# Designing an antibody Fv against SdhE

The starting design is an antibody Fv modelled against the FAD assembly factor SdhE from Alphaproteobacteria.

Target: MTSEKLSNRARRLIYQASYTGMKETDLLLGHFAKVHLPDLNDNELDDFEALLKVGDPIIYAWVMEKEPVPMHYNTRVFQLIKKFKKI

Starting design: VH: QVKLVESGGGVVQPGRSLRLSCEASGFTFDEFSMHWVRQAPGKGLEWVAVIFFDGDEKYYADSVKGRFTISRDNSKNTVFMQMDSLRAEDTAVYYCHRRGGDSGDLFDYWGQGTLVTVSS VL: DIQMTQSPSTLSASVGDRVTITCRASQSIVDSLAWYQQKAGKAPKLLIYKASNLQSGVPSRFSGSGSETDFTLTISSLQPDDVATYYCQQVFGITRTFGQGTKVEIK

Predicted structure:
Amino acid sequence: MTSEKLSNRARRLIYQASYTGMKETDLLLGHFAKVHLPDLNDNELDDFEALLKVGDPIIYAWVMEKEPVPMHYNTRVFQLIKKFKKI
Amino acid sequence: QVKLVESGGGVVQPGRSLRLSCEASGFTFDEFSMHWVRQAPGKGLEWVAVIFFDGDEKYYADSVKGRFTISRDNSKNTVFMQMDSLRAEDTAVYYCHRRGGDSGDLFDYWGQGTLVTVSS
Amino acid sequence: DIQMTQSPSTLSASVGDRVTITCRASQSIVDSLAWYQQKAGKAPKLLIYKASNLQSGVPSRFSGSGSETDFTLTISSLQPDDVATYYCQQVFGITRTFGQGTKVEIK
Repeated sequence: MTSEKLSNRARRLIYQASYTGMKETDLLLGHFAKVHLPDLNDNELDDFEALLKVGDPIIYAWVMEKEPVPMHYNTRVFQLIKKFKKI
Repeated sequence: QVKLVESGGGVVQPGRSLRLSCEASGFTFDEFSMHWVRQAPGKGLEWVAVIFFDGDEKYYADSVKGRFTISRDNSKNTVFMQMDSLRAEDTAVYYCHRRGGDSGDLFDYWGQGTLVTVSS
Repeated sequence: DIQMTQSPSTLSASVGDRVTITCRASQSIVDSLAWYQQKAGKAPKLLIYKASNLQSGVPSRFSGSGSETDFTLTISSLQPDDVATYYCQQVFGITRTFGQGTKVEIK
């Protein structure tokens, strides 16, 4: 993925994170994406995109520690999001 | 080659206003959030403000909130800071700062700064 | 805001000494910490990003460590060119607060 494609990808992912349908999750993921996505490498962007595909109710349950996050999704990106919610 | 050039600094009396500009070149400007960072003479670095890449979200340090306004014009590759109700403690070199990577590495760019002196 | 507490304020050491500077965040920032070097009259220069990653062109005698709240910048063998003020900065939150700075001098 080129630098221009990554930038366009980051813009699309920021939009997707901001308009996922649940207000609390949209605010968290949207603000996280605006702050952090510019600094993520390709593997970390892959991890964020995979997380978005899981769906807001499931992400919310993991972030709020109502359910344990599976190992596959327990990435650096997920840990950043979990700590970001305390801001 | 990435270049950030600040301008608009000067000597002003307390209560007056100044407008700072930072012209950017060498990168896709509308993909990056832009920051202002200041440093009072003989003091440490203080983060002042950010404007996000789309121009919609802006955040400020408590020390300047309500007095400073950051803005950007993506068609001119320029970020601005309107500084109103200036105080002696606003005396500093003001840096324009871009942070973020193009290829997964973090690239960090600063301007040379513009001096603002607020004194009677 | 996330407060960054840096120590010491001033450090005096001999050429060749190992120098250690610490930075503590008021809450977890995971690894979202940068270290900067600033020489008199110049803009800051990035040394370390993501707590431990050396920026391109920075000498290998610089290293960073730590996570969550406690971070360390180490200069393994102090050189005259390393006389500067060093700052940590959290880049985790929306605001990007700095530590107070550490001035490093040669004895």

Heavy-chain D30 and E31 form salt bridges with target R11, while heavy-chain F52 and F53 rest against target K34. The light chain covers the helical stretch bearing target R76, L80, K83 and F84. Numbering is sequential along each chain, not by an antibody scheme. All structures, and every verdict on binding, come from computation rather than measurement.

## 1. Heavy-chain F53->M/R99->K

Problem: Is this mutant predicted to bind worse than the starting design?

Solution: No, about the same. In CDR-H2, methionine keeps the phenylalanine's contact with target K34 but loses I14. In CDR-H3, lysine gives up arginine's salt bridge to target D39, which heavy-chain L106 now touches, perhaps compensating. Neither swap is kept.

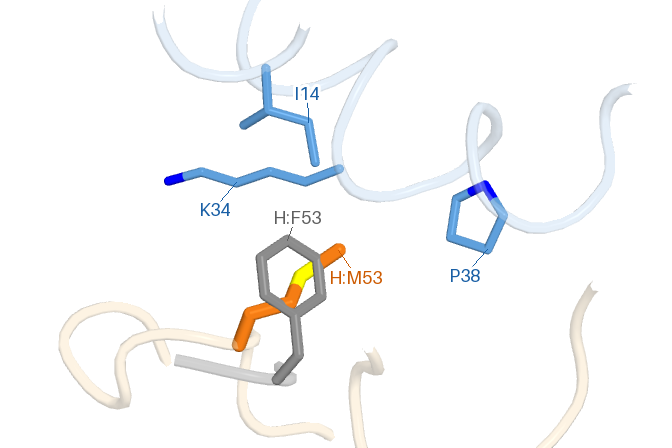
Heavy-chain F53->M near target I14, K34 and P38, with the old side chain gray, the new one orange and target residues blue. These views use one predicted model apiece and draw its polar contacts as dashes; the description keeps to bonds found in a majority of the models.

## 2. Heavy-chain F52->I and light-chain D31->E

Problem: What is the computed binding outcome of these swaps?

Solution: A large reduction. Heavy-chain F52 lies against target K34 and V35, and light-chain D31 pairs with target R76. The mutant cannot be placed reliably, so contacts cannot tell us whether the missing ring or the longer acid is responsible. Both are dropped.

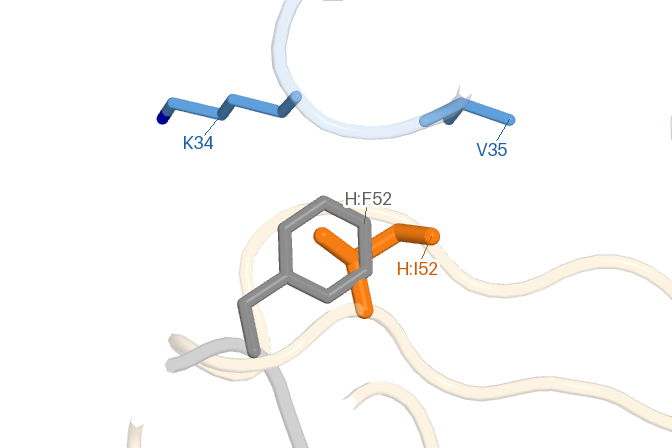
Heavy-chain F52->I beside target K34 and V35.

## 3. Heavy-chain S33->L/D102->R

Problem: Does this pair improve complementarity with the target?

Solution: Yes, predicted binding improves, and the pose shifts. In CDR-H1, leucine reaches target P38 where serine had no lasting contact. In CDR-H3, the aspartate only grazed the target, whereas arginine forms a salt bridge with target D42, hydrogen-bonds to the E4 backbone and leans on L6. A positive charge plausibly suits these acidic surroundings, though neither swap is tested alone. The mutant becomes the running best.

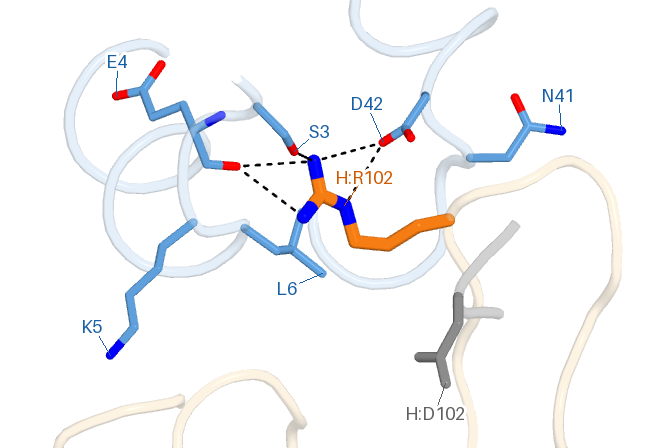
Heavy-chain D102->R near target E4, L6 and D42, with the old binder overlaid on the new pose.

## 4. Light-chain G93->I

Problem: With this swap, is modelled binding tightened or loosened?

Solution: Loosened, by the look of it. This CDR-L3 glycine skims target V35, and the much bulkier isoleucine still only brushes V35, F84 and I87. Heavy-chain F52 loses target P38, and heavy-chain D56 its salt bridge to R11. The loop may depend on glycine's small size or flexibility, and G93 stays.

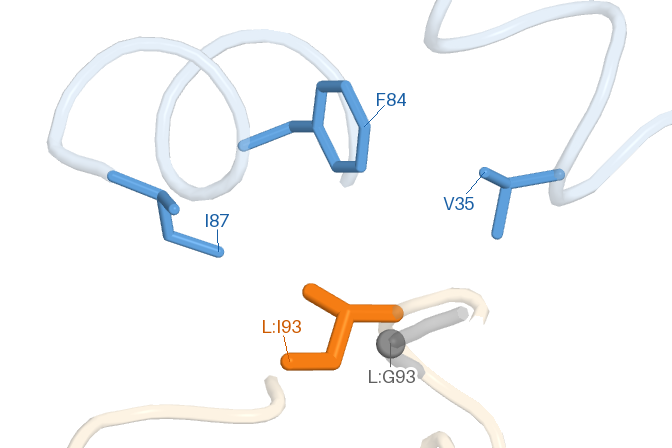
Light-chain G93->I near target V35, F84 and I87.

## 5. Heavy-chain L33->K and light-chain S28->G

Problem: Explain whether this mutant gains or loses predicted affinity compared with the running best.

Solution: It loses a great deal. Heavy-chain K33 trades leucine's packing on target P38 for a hydrogen bond to the V35 backbone, and the pose moves. Light-chain position 28 hardly meets target K83 either way. A charge at a nonpolar patch may be costly, but glycine could also loosen CDR-L1. Neither is kept.

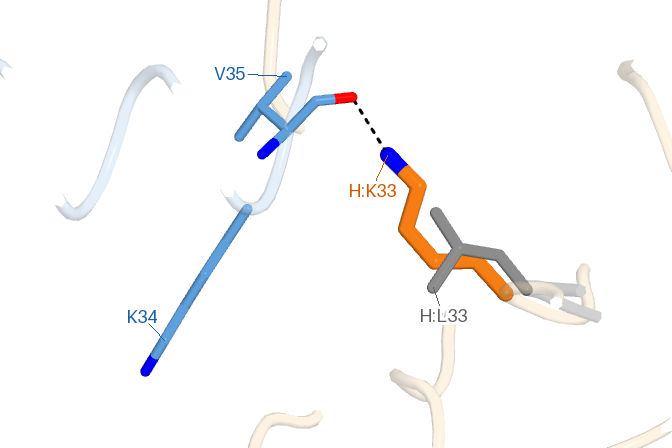
Heavy-chain L33->K near target K34 and V35, with the old binder overlaid on the new pose.

## 6. Light-chain F92->L

Problem: Is this mutant expected to bind worse than the running best?

Solution: No, it is expected to bind better. Leucine in CDR-L3 keeps the backbone hydrogen bond to target H36 and the packing on L80, K83 and F84, while exchanging packing on H36 for I87. The smaller hydrophobic side chain may let the Fv settle differently: the pose shifts, bringing heavy-chain F27 and T28 onto target E4 and K5. This is the new running best.

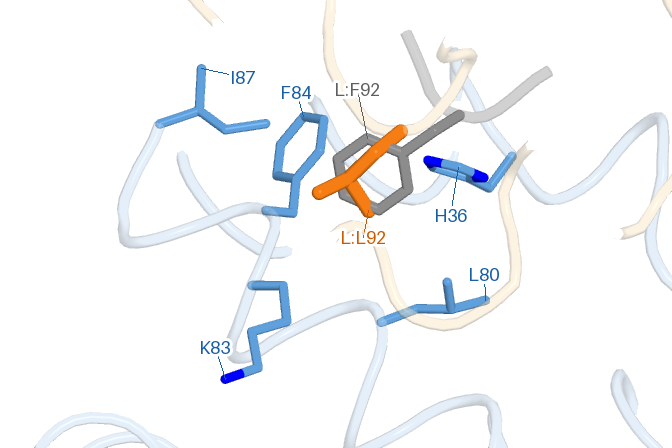
Light-chain F92->L among target H36, L80, K83, F84 and I87.

## 7. Light-chain L92->H

Problem: What is the predicted binding outcome of this swap?

Solution: A reduction. Histidine adds hydrogen bonds to the backbone of target K83 and F84, but lets go of I87, as does light-chain I2. The new bonds probably fail to repay the cost of burying a polar ring in a greasy patch. Leucine stays.

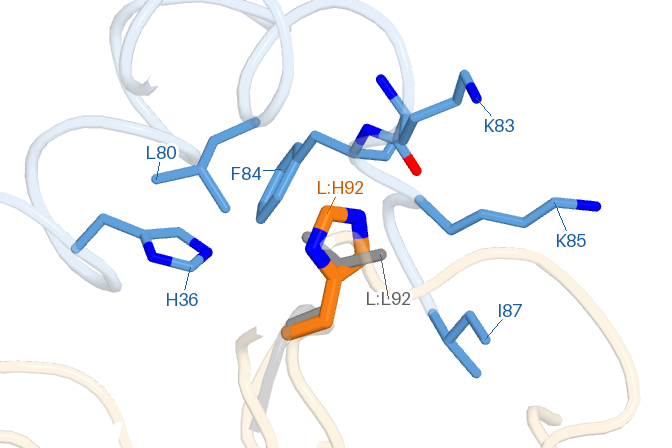
Light-chain L92->H among target H36, L80, K83, F84 and I87.

## 8. Heavy-chain L33->T and light-chain S32->Q

Problem: Do these swaps improve the fit to the target?

Solution: No, computed binding worsens sharply. Heavy-chain L33 by now rests on target V35, a contact the shorter threonine loses. In CDR-L1, glutamine presses on target H36 and L80, which serine only grazed, while light-chain L92 loses L80. Lost packing and crowding could both contribute. Both swaps are discarded.

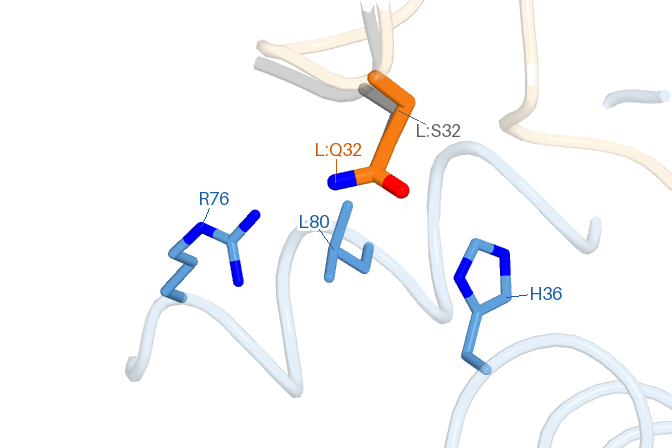
Light-chain S32->Q near target H36, R76 and L80.

## 9. Heavy-chain G101->S

Problem: Does this swap tighten or loosen predicted binding?

Solution: Seemingly neither. This CDR-H3 position hydrogen-bonds to target P38 backbone to backbone, which serine does as well as glycine. Hydrogen bonds from heavy-chain S103 to target D42 and heavy-chain Y109 to target E4 disappear at no evident cost. Glycine is retained.

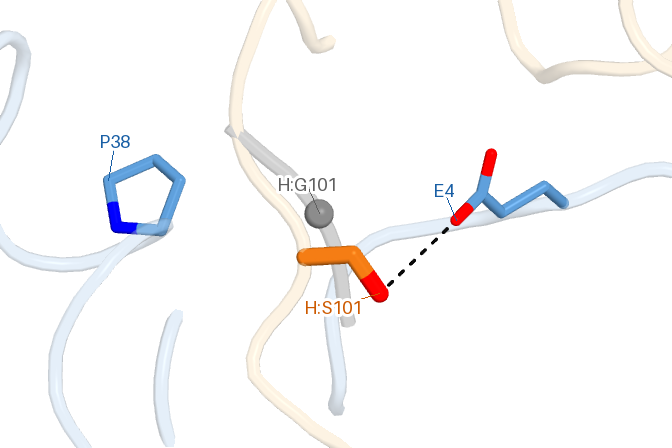
Heavy-chain G101->S near target E4 and P38.

## 10. Heavy-chain F107->K

Problem: Explain whether this mutant gains or loses modelled affinity against the running best.

Solution: It gains. Both side chains at this CDR-H3 position only skim target E4, so direct contact does not explain it. Elsewhere, heavy-chain R99 forms a salt bridge with target D39, R102 bonds to the D39 backbone, and G26 to target S3. Added positive charge may favor this acidic region from a distance. The mutant becomes the running best.

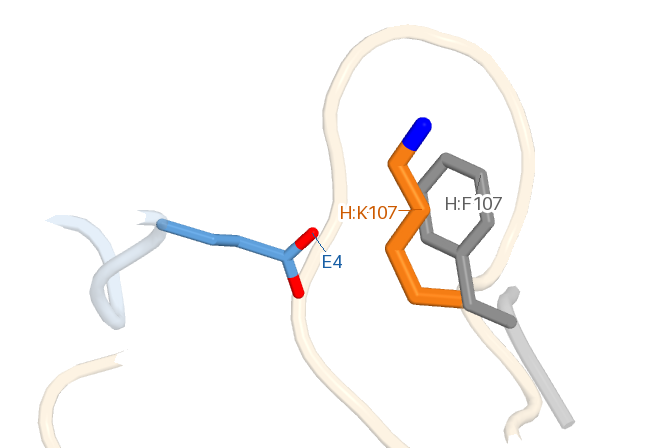
Heavy-chain F107->K near target E4.

## 11. Heavy-chain F27->Y

Problem: Is this a worse binder than the running best in the model?

Solution: No, it comes out about the same. Either ring in CDR-H1 lies against target E4. Tyrosine's hydroxyl finds no target partner, and a backbone hydrogen bond to target S3 lapses without apparent penalty. Phenylalanine stays.

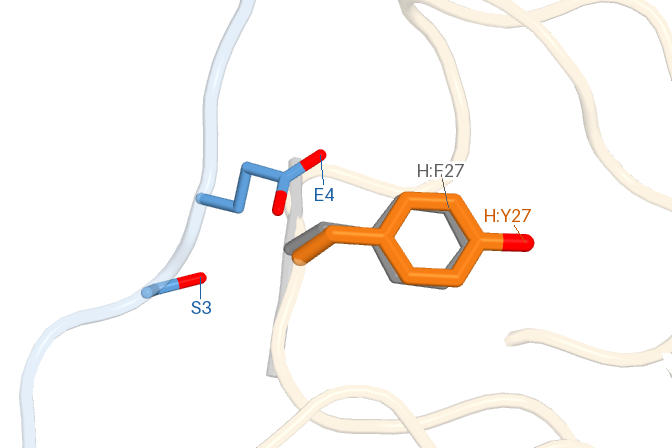
Heavy-chain F27->Y beside target S3 and E4.

## 12. Heavy-chain F32->I/K107->E

Problem: What is the expected binding outcome of this pair?

Solution: A reduction. In CDR-H1, isoleucine loses the phenylalanine's hold on target K5 and L6. Glutamate puts a negative charge near target E4, and heavy-chain V2, G26 and F27 all lose contacts with that residue. Shorter reach, repulsion or both may be responsible. Neither swap is kept.

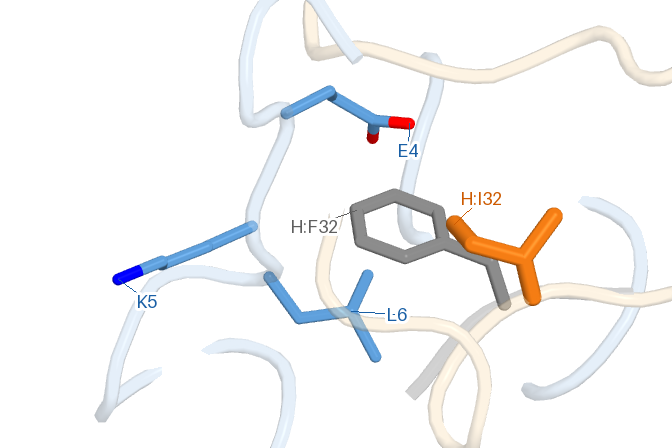
Heavy-chain F32->I near target E4, K5 and L6.

## 13. Heavy-chain F32->R

Problem: Does this swap improve complementarity at the interface?

Solution: No, predicted binding is essentially unchanged. Arginine still reaches target L6 and replaces packing on K5 with a salt bridge to E4. Heavy-chain V2 and Y109 lose contacts with target E4, so the trade seems to even out. Phenylalanine remains.

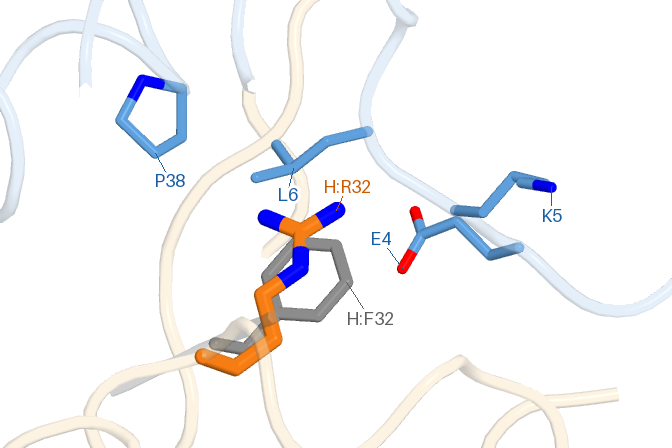
Heavy-chain F32->R near target E4, K5, L6 and P38.

## 14. Light-chain S32->N

Problem: With this swap, is computed binding tightened or loosened?

Solution: Loosened, it appears. Asparagine, like serine, makes only glancing contact with target H36, R76 and L80, so the contacts leave the loss unexplained. Together with the earlier glutamine mutant, it suggests little tolerance for a larger amide here. Serine stays.

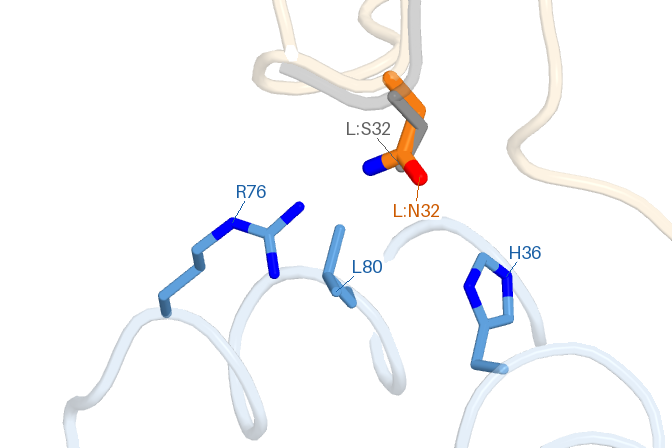
Light-chain S32->N near target H36, R76 and L80.

## 15. Heavy-chain E57->N

Problem: Explain whether this mutant gains or loses predicted affinity relative to the running best.

Solution: It loses heavily. The CDR-H2 glutamate hydrogen-bonds to target H31 and lies against it. Shorter, neutral asparagine scarcely reaches H31 or K34, and distant contacts with target S3, E4 and D39 also go. Length, charge or both probably matter, and glutamate is retained.

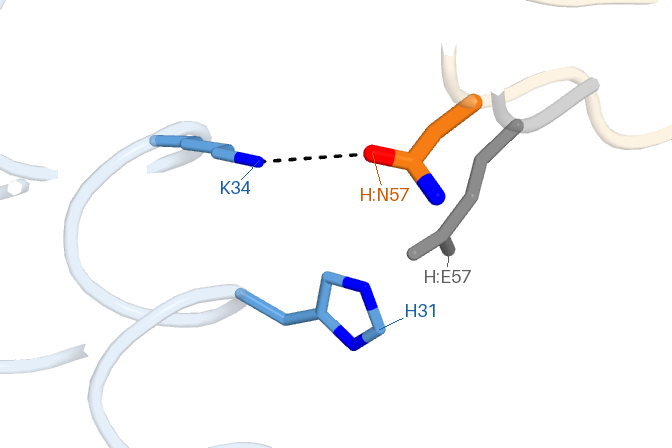
Heavy-chain E57->N near target H31 and K34.

## 16. Light-chain G93->T

Problem: Is this mutant predicted to bind worse than the running best?

Solution: Yes, far worse. Glycine skims target V35, F84 and I87, while threonine brushes only F84, and heavy-chain contacts with target S3, E4 and D39 are lost. Threonine and isoleucine both branch next to the backbone, so either may distort CDR-L3. The swap is dropped.

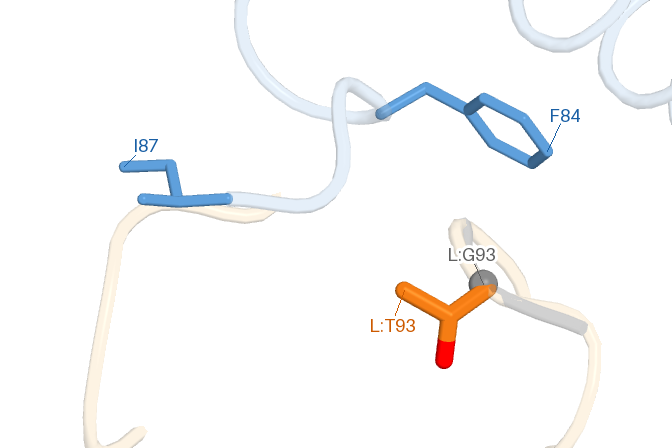
Light-chain G93->T near target F84 and I87.

## The best design and what SdhE wants

The best design carries heavy-chain S33->L/D102->R/F107->K and light-chain F92->L. It is predicted to bind far better than the start, with a confidently modelled interface.

Final design: VH: QVKLVESGGGVVQPGRSLRLSCEASGFTFDEFLMHWVRQAPGKGLEWVAVIFFDGDEKYYADSVKGRFTISRDNSKNTVFMQMDSLRAEDTAVYYCHRRGGRSGDLKDYWGQGTLVTVSS VL: DIQMTQSPSTLSASVGDRVTITCRASQSIVDSLAWYQQKAGKAPKLLIYKASNLQSGVPSRFSGSGSETDFTLTISSLQPDDVATYYCQQVLGITRTFGQGTKVEIK

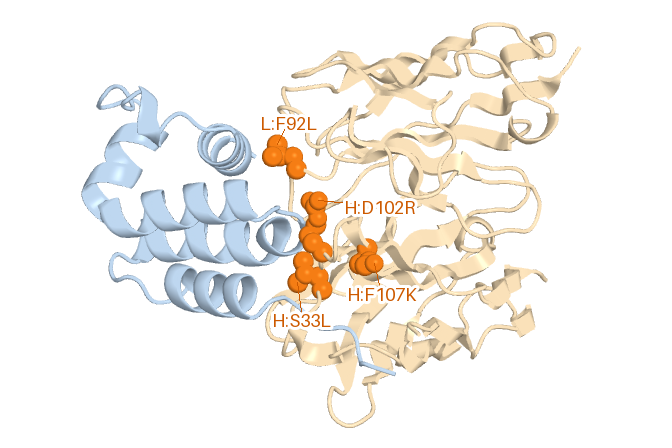
The final complex, with the target pale blue, the binder pale orange and side chains that differ from the start as orange spheres.

The predictions favor a nonpolar side chain at light-chain 92, against target L80, K83, F84 and I87, with leucine ahead of phenylalanine and histidine. They favor a long acid at heavy-chain 57 for target H31. Leucine at heavy-chain 33, against target V35, also looks useful, though it is never changed alone.

Near target E4 and D39, they favor a basic CDR-H3, with lysine at heavy-chain 107 and probably arginine at 102. Phenylalanine or arginine at heavy-chain 32 reaches target L6, and either phenylalanine or tyrosine at heavy-chain 27 covers E4. Heavy-chain E31 and light-chain D31 keep their salt bridges to target R11 and R76.

The predictions disfavor branched replacements for light-chain G93, larger amides at light-chain S32, and trading hydrophobic packing for hydrogen bonds at light-chain 92.